# Mutating a minibinder against an archaeal ABC transporter ATPase subunit

The target is the ATPase subunit of an ABC nitrate/sulfonate/bicarbonate family transporter from an uncultured archaeon, possibly just one domain of it.

Target sequence: MIFPKTTISEIIGLLEAINDAGGVEDAARLAADFDLELDEILPSIEGAELLGFVITTDGNIELTEDARKLLNASIQERKKIIRNKVAGVEIIKELRNELMQSDEHRMSKEDALKFIQRRIPSSDTESYFRIIINWTRHAGLIGYSSDSEEICLMSKR

Starting minibinder: GLTTKEINRIRFSFAKEAAENGATKKEFDAFVEALSAEATTDKQKELVENFYLFNPDYYASLDQ

A model of the two together, with the target as the first chain:
């Protein structure tokens, strides 16, 4: 399965736009709202679907109850909701499990790239690494240190 | 001033470009500062603050 090449910030922006439209919006109109072609916003729609924030039917994108709850939440509650959703994503669960079984719950960036390449074979594994770290760092699940070039389980808070 | 919809669009556009091309902490901080200067209503300030608080470290740490 290809992981959606989008960020949490892009997904939130998409949800805000759908909410401004009354909770449902045409995909082509969403793309136009962002000055994008439809294929340029599809990864964000796919990411929103993966996290359970939208349902897609015949080109219409509708907010789920979870998305409406997210958008009405405080900043701190949004982070908790995002954390719970991101923790449920399969490749992220697998990576966290690998880290749990490793020494000091750490892994080099090189090994993380190999892990990702095995599950998402592509010539662009670095981009998937960046996206996965985007999702997991702010969710408080996996951290990355550029100084040591290592990822690690984030312990709490 | 900018509308709430325009501020959301600008945030989305920056996040998309940063994901494709990378962004440094300096670029992220400068973007948030510029967008904050455009936010005049409480809703607009909330949108900018949510963006800053939600993802400030991601764009900076990966591309430095």
């Amino acid at each position: 399965m290809i992981f959606p090449k989008t960020t949490i910030s892009e997904i939130i922006g998409l949800l805000e736009a759908i909410n401004d439209a009354g909770g449902v919006e045409d995909a082509a109109r969403l793309a136009a709202d962002f000055d994008l072609e439809l294929d340029e916003i599809l990864p964000s729609i796919e990411g929103a679907e993966l996290l359970g924030f939208v349902i897609t039917t015949d080109g219409n994108i509708e907010l789920t109850e979870d998305a409406r709850k997210l958008l009405n939440a405080s900043i701190q509650e949004r982070k908790k909701i995002i954390r719970n959703k991101v923790a449920g994503v399969e490749i992220i669960k697998e990576l966290r499990n690998e880290l749990m079984q490793s020494d000091e719950h750490r892994m080099s960036k090189e090994d993380a790239l190999k892990f990702i390449q095995r599950r998402i074979p592509s010539s662009d594994t670095e981009s998937y690494f960046r996206i996965i770290i985007n999702w997991t760092r702010h969710a408080g699940l996996i951290g990355y240190s550029s100084d040591s070039e290592e990822i690690c389980l984030m312990s709490k808070r | 001033g900018l509308t709430t919809k325009e501020i959301n669009r600008i945030r989305f556009s920056f996040a998309k470009e940063a994901a494709e091309n990378g962004a440094t902490k300096k670029e992220f901080d400068a973007f948030v500062e510029a967008l904050s200067a455009e936010a005049t209503t409480d809703k607009q300030k909330e949108l900018v603050e949510n963006f800053y608080l939600f993802n400030p470290d991601y764009y900076a740490s990966l591309d430095q």

Every structure and binding outcome described here is computed rather than measured.

## Asparagine 8 to leucine, alanine 19 to glycine

Can these two binder mutations be regarded as beneficial? Yes, the predicted gain over the starting design is large, and this variant becomes the parent, the design on which further mutations are made.

Asn8, in the binder's first helix, hydrogen-bonds to the backbone of target Gly13. Leucine instead packs on target Glu16 and Ala17, plausibly a good site for a nonpolar side chain. Position 19 only grazes the target as either residue. Elsewhere, binder Ala15 gains target Ser9 and binder Phe54 gains target Arg78, while binder Leu62 leaves target Ile133 and Tyr144. The two mutations' contributions cannot be separated.

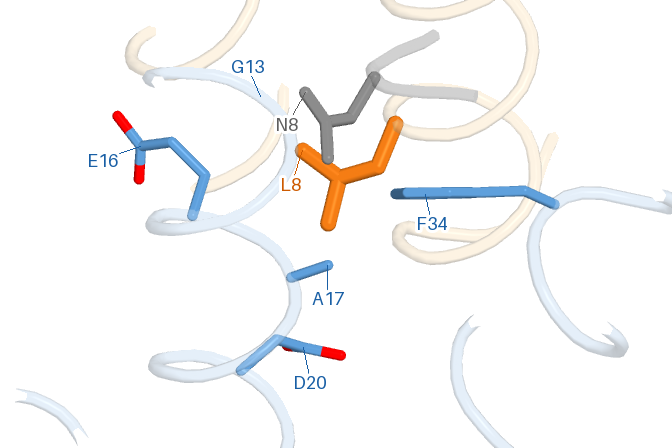
Asparagine 8 to leucine near target Gly13, Glu16 and Ala17, with the old side chain gray, the new one orange and target residues blue. The close-ups each come from a single predicted structure, whose polar contacts are dashed; only those that persist from model to model count as bonds in the text.

## Alanine 15 to arginine, glutamate 20 to tryptophan

Could this pair boost affinity? No, predicted binding falls sharply, and the parent stays.

Binder Ala15 sits against target Ser9 and Glu10, while binder Glu20 brushes target Arg130. The variant cannot be placed on the target with confidence. Arginine may be too large for the space alanine fills, though tryptophan could also be responsible.

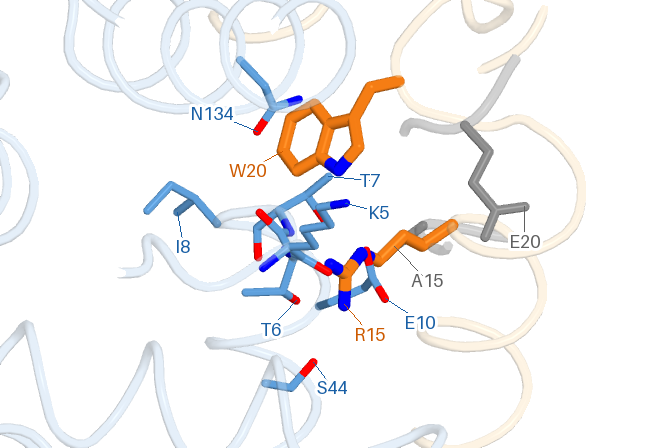
Alanine 15 to arginine and glutamate 20 to tryptophan, overlaid on the parent's pose near target Thr7, Glu10 and Asn134.

## Threonine 4 to serine, asparagine 50 to glutamine

Does this variant bind better than the parent? No, it is predicted to be far poorer.

Binder Thr4 and Asn50 make only glancing contact with target Asp20 and Arg78, respectively. Both mutations are conservative, yet no reliable pose emerges. The contacts do not explain why.

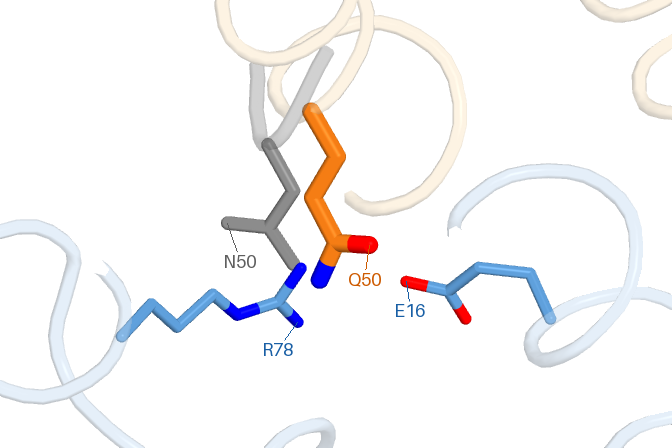
Asparagine 50 to glutamine near target Glu16 and Arg78.

## Leucine 8 to proline, glutamate 20 to tyrosine, alanine 60 to serine

Are these three mutations beneficial? No, they are predicted to be very detrimental, leaving the binder's placement uncertain.

In the parent, Leu8 packs on target Glu16 and Ala17, whereas Glu20 is peripheral and Ala60 has no lasting contact. Proline lacks the backbone NH that a helix needs for hydrogen bonding, making it the likeliest culprit of the three.

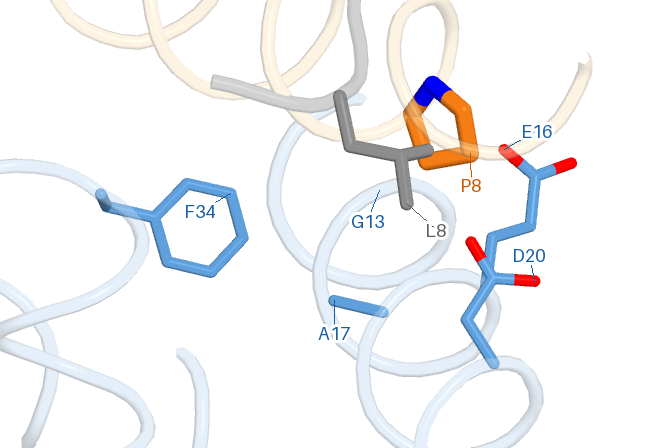
Leucine 8 to proline near target Gly13, Glu16 and Ala17.

## Threonine 4 to tyrosine, lysine 43 to tyrosine

Could two tyrosines strengthen binding? No, they are expected to weaken it greatly.

Binder Lys43 forms a salt bridge with target Asp20, which binder Thr4 also skims. The variant has no dependable pose. Losing the positive charge beside that aspartate may matter, as may crowding by the rings.

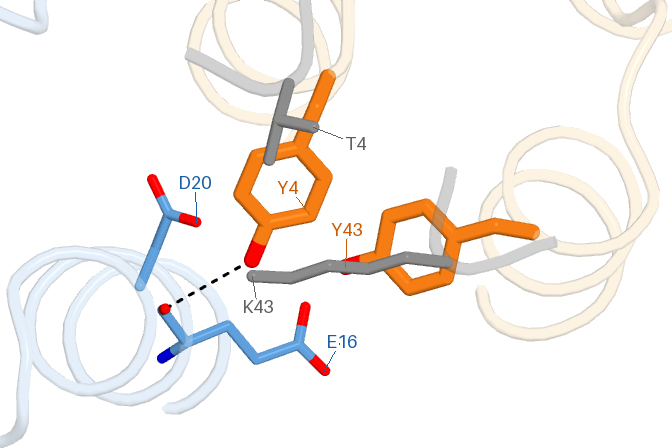
Threonine 4 and lysine 43 each changed to tyrosine, near target Glu16 and Asp20.

## Asparagine 21 to lysine

Is the Lys21 variant a better binder than the parent? Yes, it is predicted to be far better, and it becomes the parent.

Binder Asn21 lightly touches target Arg130, and lysine makes no persistent contact at all. Lysine favors helices more than asparagine does and might steady the first helix, but the contacts offer no explanation.

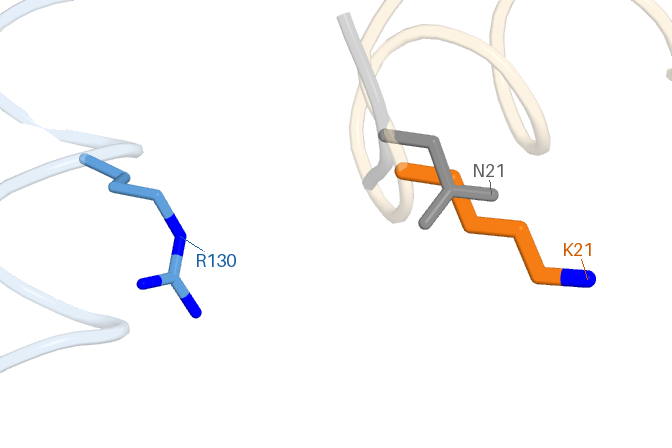
Asparagine 21 to lysine near target Arg130.

## Phenylalanine 12 to isoleucine, tyrosine 59 to phenylalanine

Does this pair benefit engagement of the target? No, the predicted loss is large.

Binder Phe12 packs on target Glu10, Phe34, Leu36 and Ser44, while isoleucine reaches only Gly13 and Phe34. Binder position 59 stays clear of the target either way. The likely cost is that a shorter, branched side chain underfills the ring's pocket.

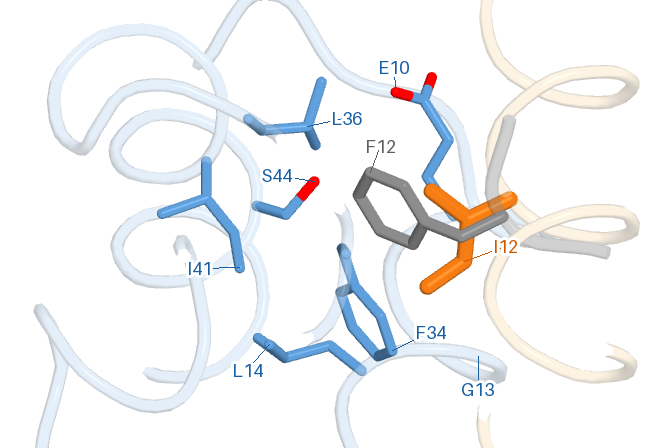
Phenylalanine 12 to isoleucine among target Glu10, Gly13, Phe34, Leu36 and Ser44.

## Aspartate 63 to glutamate

Could Glu63 boost affinity? No, it is predicted to reduce it.

Neither residue, near the binder's C-terminus, holds a contact with the target, and the charge is unchanged. The contacts leave this loss unexplained.

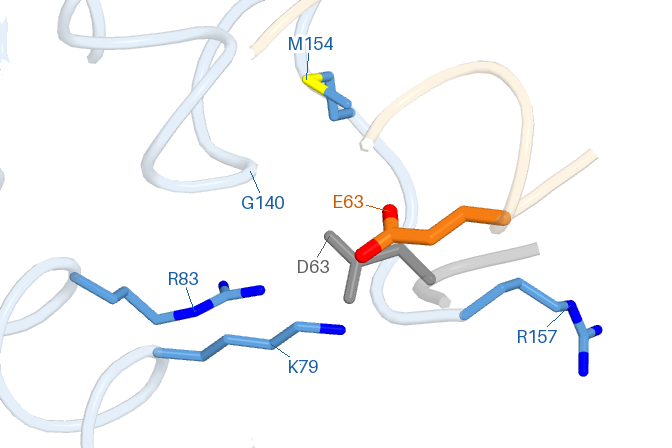
Aspartate 63 to glutamate, with target Lys79, Arg83 and Arg157.

## Leucine 8 to alanine, leucine 47 to lysine

Does this variant outperform the parent? No, it is modelled as a far poorer binder, with no trustworthy pose.

Both binder leucines rest on target Glu16, one from the first helix and one from the third. Lysine might seem a natural partner for glutamate, but the result suggests that nonpolar packing here is hard to replace.

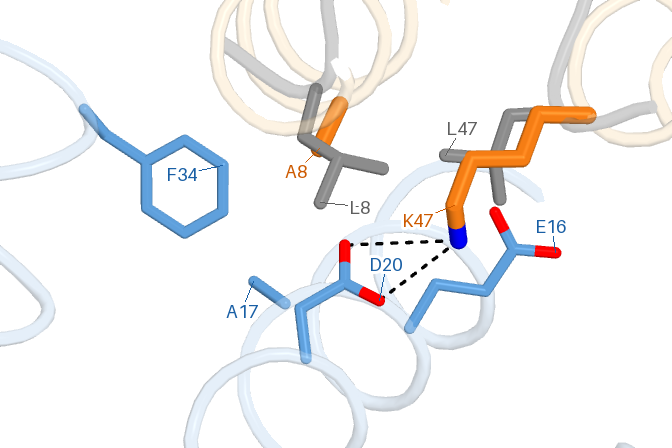
Leucine 8 to alanine and leucine 47 to lysine near target Glu16 and Ala17.

## Arginine 11 to lysine, serine 13 to glutamine, glutamate 17 to alanine

Can this trio be regarded as beneficial? Yes, predicted binding improves, and all three mutations carry forward.

Binder Lys11 keeps arginine's salt bridge with target Glu16. Binder Gln13 hydrogen-bonds to the backbone of target Phe34, where the shorter serine made no steady contact, and binder position 17 stays off the interface. Binder Leu8 also gains target Asp20, and binder Phe12 gains target Ile41. The new hydrogen bond is a plausible contributor, though it is not tested alone.

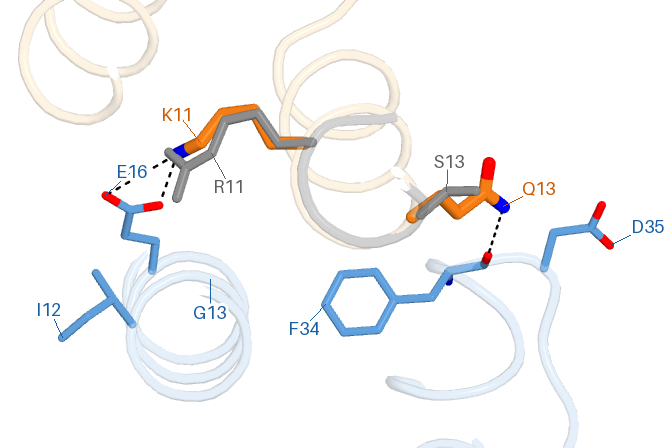
Arginine 11 to lysine and serine 13 to glutamine near target Glu16 and Phe34.

## Glutamate 33 to lysine, proline 56 to lysine

Could two more lysines raise affinity? Yes, they are predicted to, and this variant becomes the parent.

Neither binder position holds a target contact before or after. Binder Lys5 loses its packing on target Asp33, but also a repulsive approach to target Arg29. That relief, a more positive charge facing an acidic surface, or removing proline from the third helix might each help.

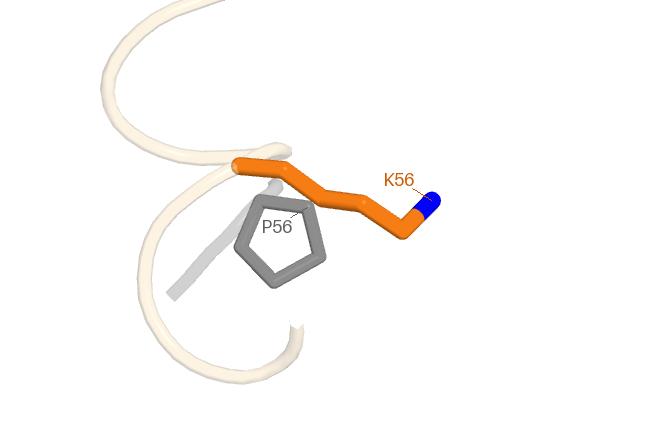
Proline 56 to lysine, with no target residue close enough to draw.

## Leucine 8 to phenylalanine

Is the Phe8 variant better than the parent? No, they are predicted to be on par, so leucine stays.

The ring covers the same target residues, Glu16, Ala17 and Asp20. Binder Lys5 regains packing on target Asp33, while binder Phe12 loses target Gly13. The site seems to accept either large nonpolar side chain.

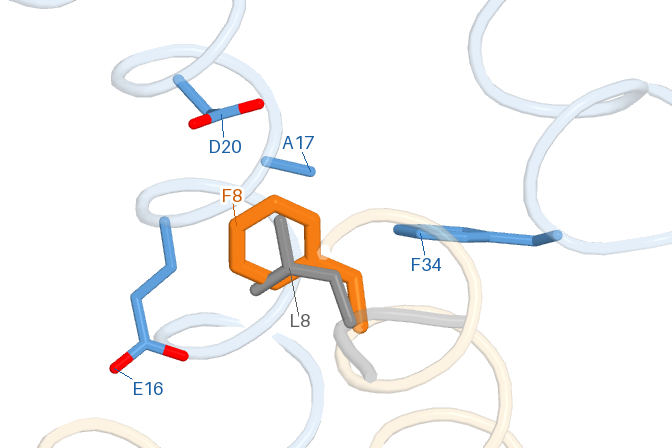
Leucine 8 to phenylalanine near target Glu16, Ala17 and Asp20.

## Leucine 8 to lysine, tyrosine 58 to phenylalanine

Are these mutations beneficial? No, they are predicted to be detrimental.

Binder Lys8 trades leucine's packing for a salt bridge with target Asp20. Binder Phe58 still packs on target Asn134, Arg137 and His138, but lacks tyrosine's hydrogen bond to Asn134. Binder Phe12 and Leu47 also lose target Gly13 and Glu16, respectively. Either mutation could account for the decline.

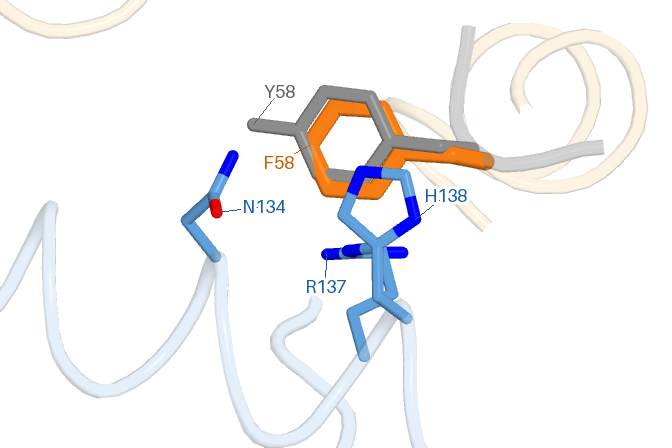
Tyrosine 58 to phenylalanine beside target Asn134, Arg137 and His138.

## Lysine 11 to leucine, lysine 56 to arginine

Could this pair boost binding? No, predicted binding stays level, and the parent is kept.

Binder Leu11 gives up the salt bridge with target Glu16, and position 56 remains out of contact. The bridge appears dispensable, perhaps because water competes for these charges.

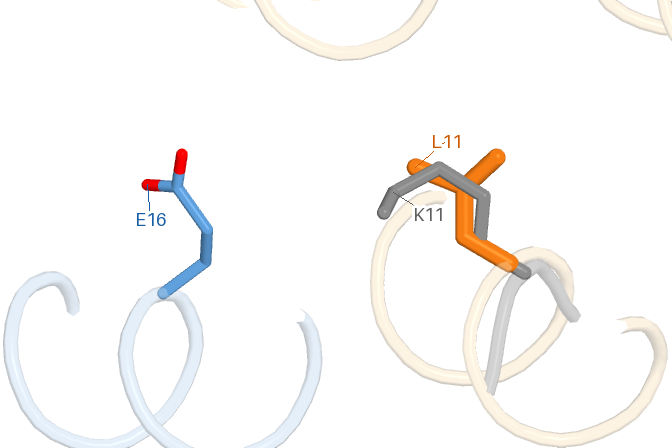
Lysine 11 to leucine near target Glu16.

## Leucine 8 to lysine, phenylalanine 54 to tyrosine

Does this variant bind better than the parent? No, it is predicted to be poorer.

Binder Lys8 pairs with target Asp20 but leaves Glu16 and Ala17. Binder Phe54 nestles among target Ile8, Ile12, Arg78, Lys79, Ile82 and His138, and tyrosine keeps all but Ile82. Binder Phe12 loses target Ile41, and binder Leu47 again loses target Glu16. Both Lys8 variants decline, suggesting that the salt bridge does not repay the lost packing.

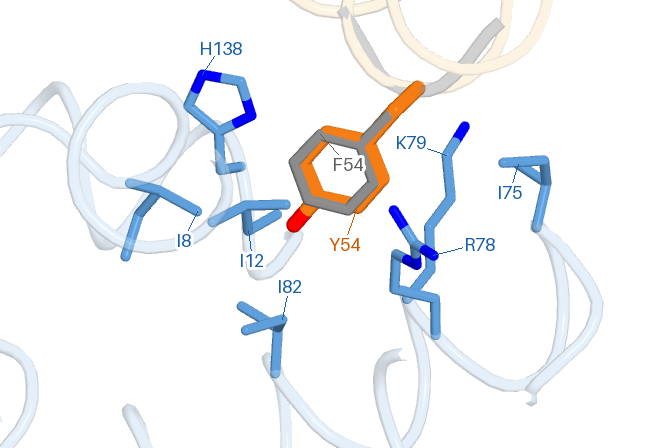
Phenylalanine 54 to tyrosine among target Ile8, Ile12, Arg78, Lys79, Ile82 and His138.

## Leucine 8 to proline, leucine 53 to alanine, aspartate 57 to glycine

Do these three mutations help engage the target? No, predicted binding is much worse.

Binder Pro8 abandons leucine's patch and merely grazes target Phe34, and binder Phe12 loses target Gly13. Binder Ala53 retains leucine's contact with target Ile75, but binder Gly57 forfeits the salt bridge to target Lys79. Proline and glycine may also destabilize their helices.

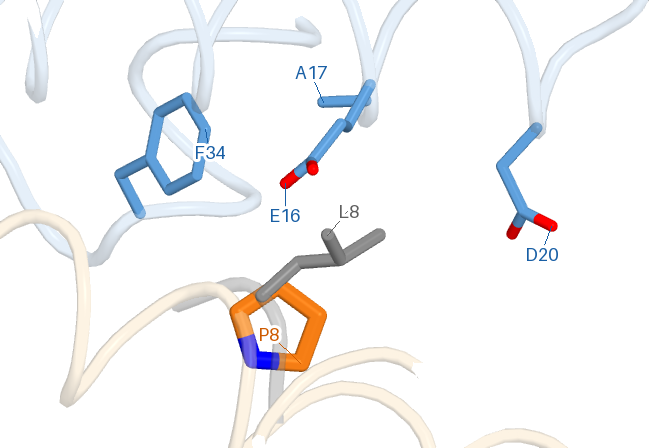
Leucine 8 to proline near target Glu16, Ala17, Asp20 and Phe34.

## Tyrosine 58 to phenylalanine, leucine 62 to methionine

Could this pair increase affinity? No, it is expected to stay about the same, and the parent remains.

Binder Phe58 again keeps its packing without the hydrogen bond to target Asn134. Binder Met62, like leucine, only brushes target Arg137. The hydroxyl thus seems optional, pointing to Lys8 as the trouble in the earlier Phe58 variant.

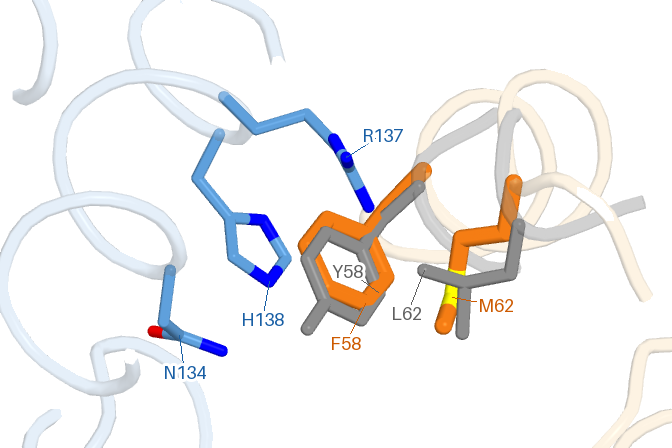
Tyrosine 58 to phenylalanine and leucine 62 to methionine near target Asn134, Arg137 and His138.

## Leucine 47 to phenylalanine, asparagine 50 to aspartate

Is this variant a better binder than the parent? No, the prediction puts them on par, so neither mutation is kept.

Binder Phe47 still packs on target Glu16, and binder Asp50 on target Ile75. Binder Lys5 adds packing on target Asp33, and binder Phe54 on target Ile75. Both replacements apparently do much the same job as the originals.

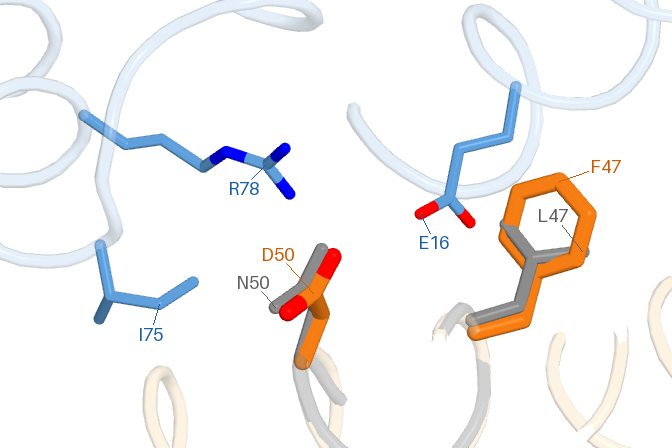
Asparagine 50 to aspartate and leucine 47 to phenylalanine near target Glu16, Ile75 and Arg78.

## What this target wants from a binder

The best design carries Leu8, Lys11, Gln13, Ala17, Gly19, Lys21, Lys33 and Lys56. It is predicted to bind far better than the start, with a confidently modelled interface.

Final sequence: GLTTKEILRIKFQFAKAAGEKGATKKEFDAFVKALSAEATTDKQKELVENFYLFNKDYYASLDQ

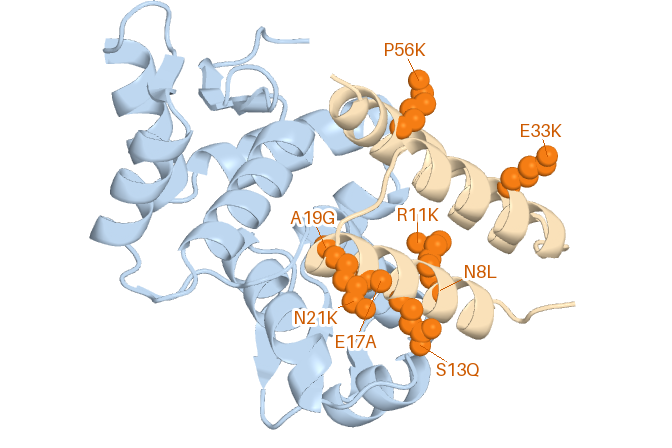
The final complex, with the target pale blue, the binder pale orange and side chains that differ from the start as orange spheres.

The predictions favor nonpolar packing from the binder's first and third helices. Phe12 fills the pocket by target Phe34, Leu36 and Ile41, and Phe54 the one by target Ile8, Ile12 and Ile82. Leucine or phenylalanine suits positions 8 and 47, over target Glu16. Position 58 takes either phenylalanine or tyrosine against target Arg137 and His138, and position 15 probably needs to stay small.

Around this core, binder Lys5 and Asp57 pair with target Asp33 and Lys79, while binder Gln13, Asn55 and Ser61 hydrogen-bond to target Phe34, Ser9 and Arg137. The predictions also favor lysine at binder position 21, and at 33 and 56 together, without direct contact.

They disfavor variants that put proline in the first helix, shrink Phe12, or trade packing at position 8 for a charge, though each of these came with other mutations.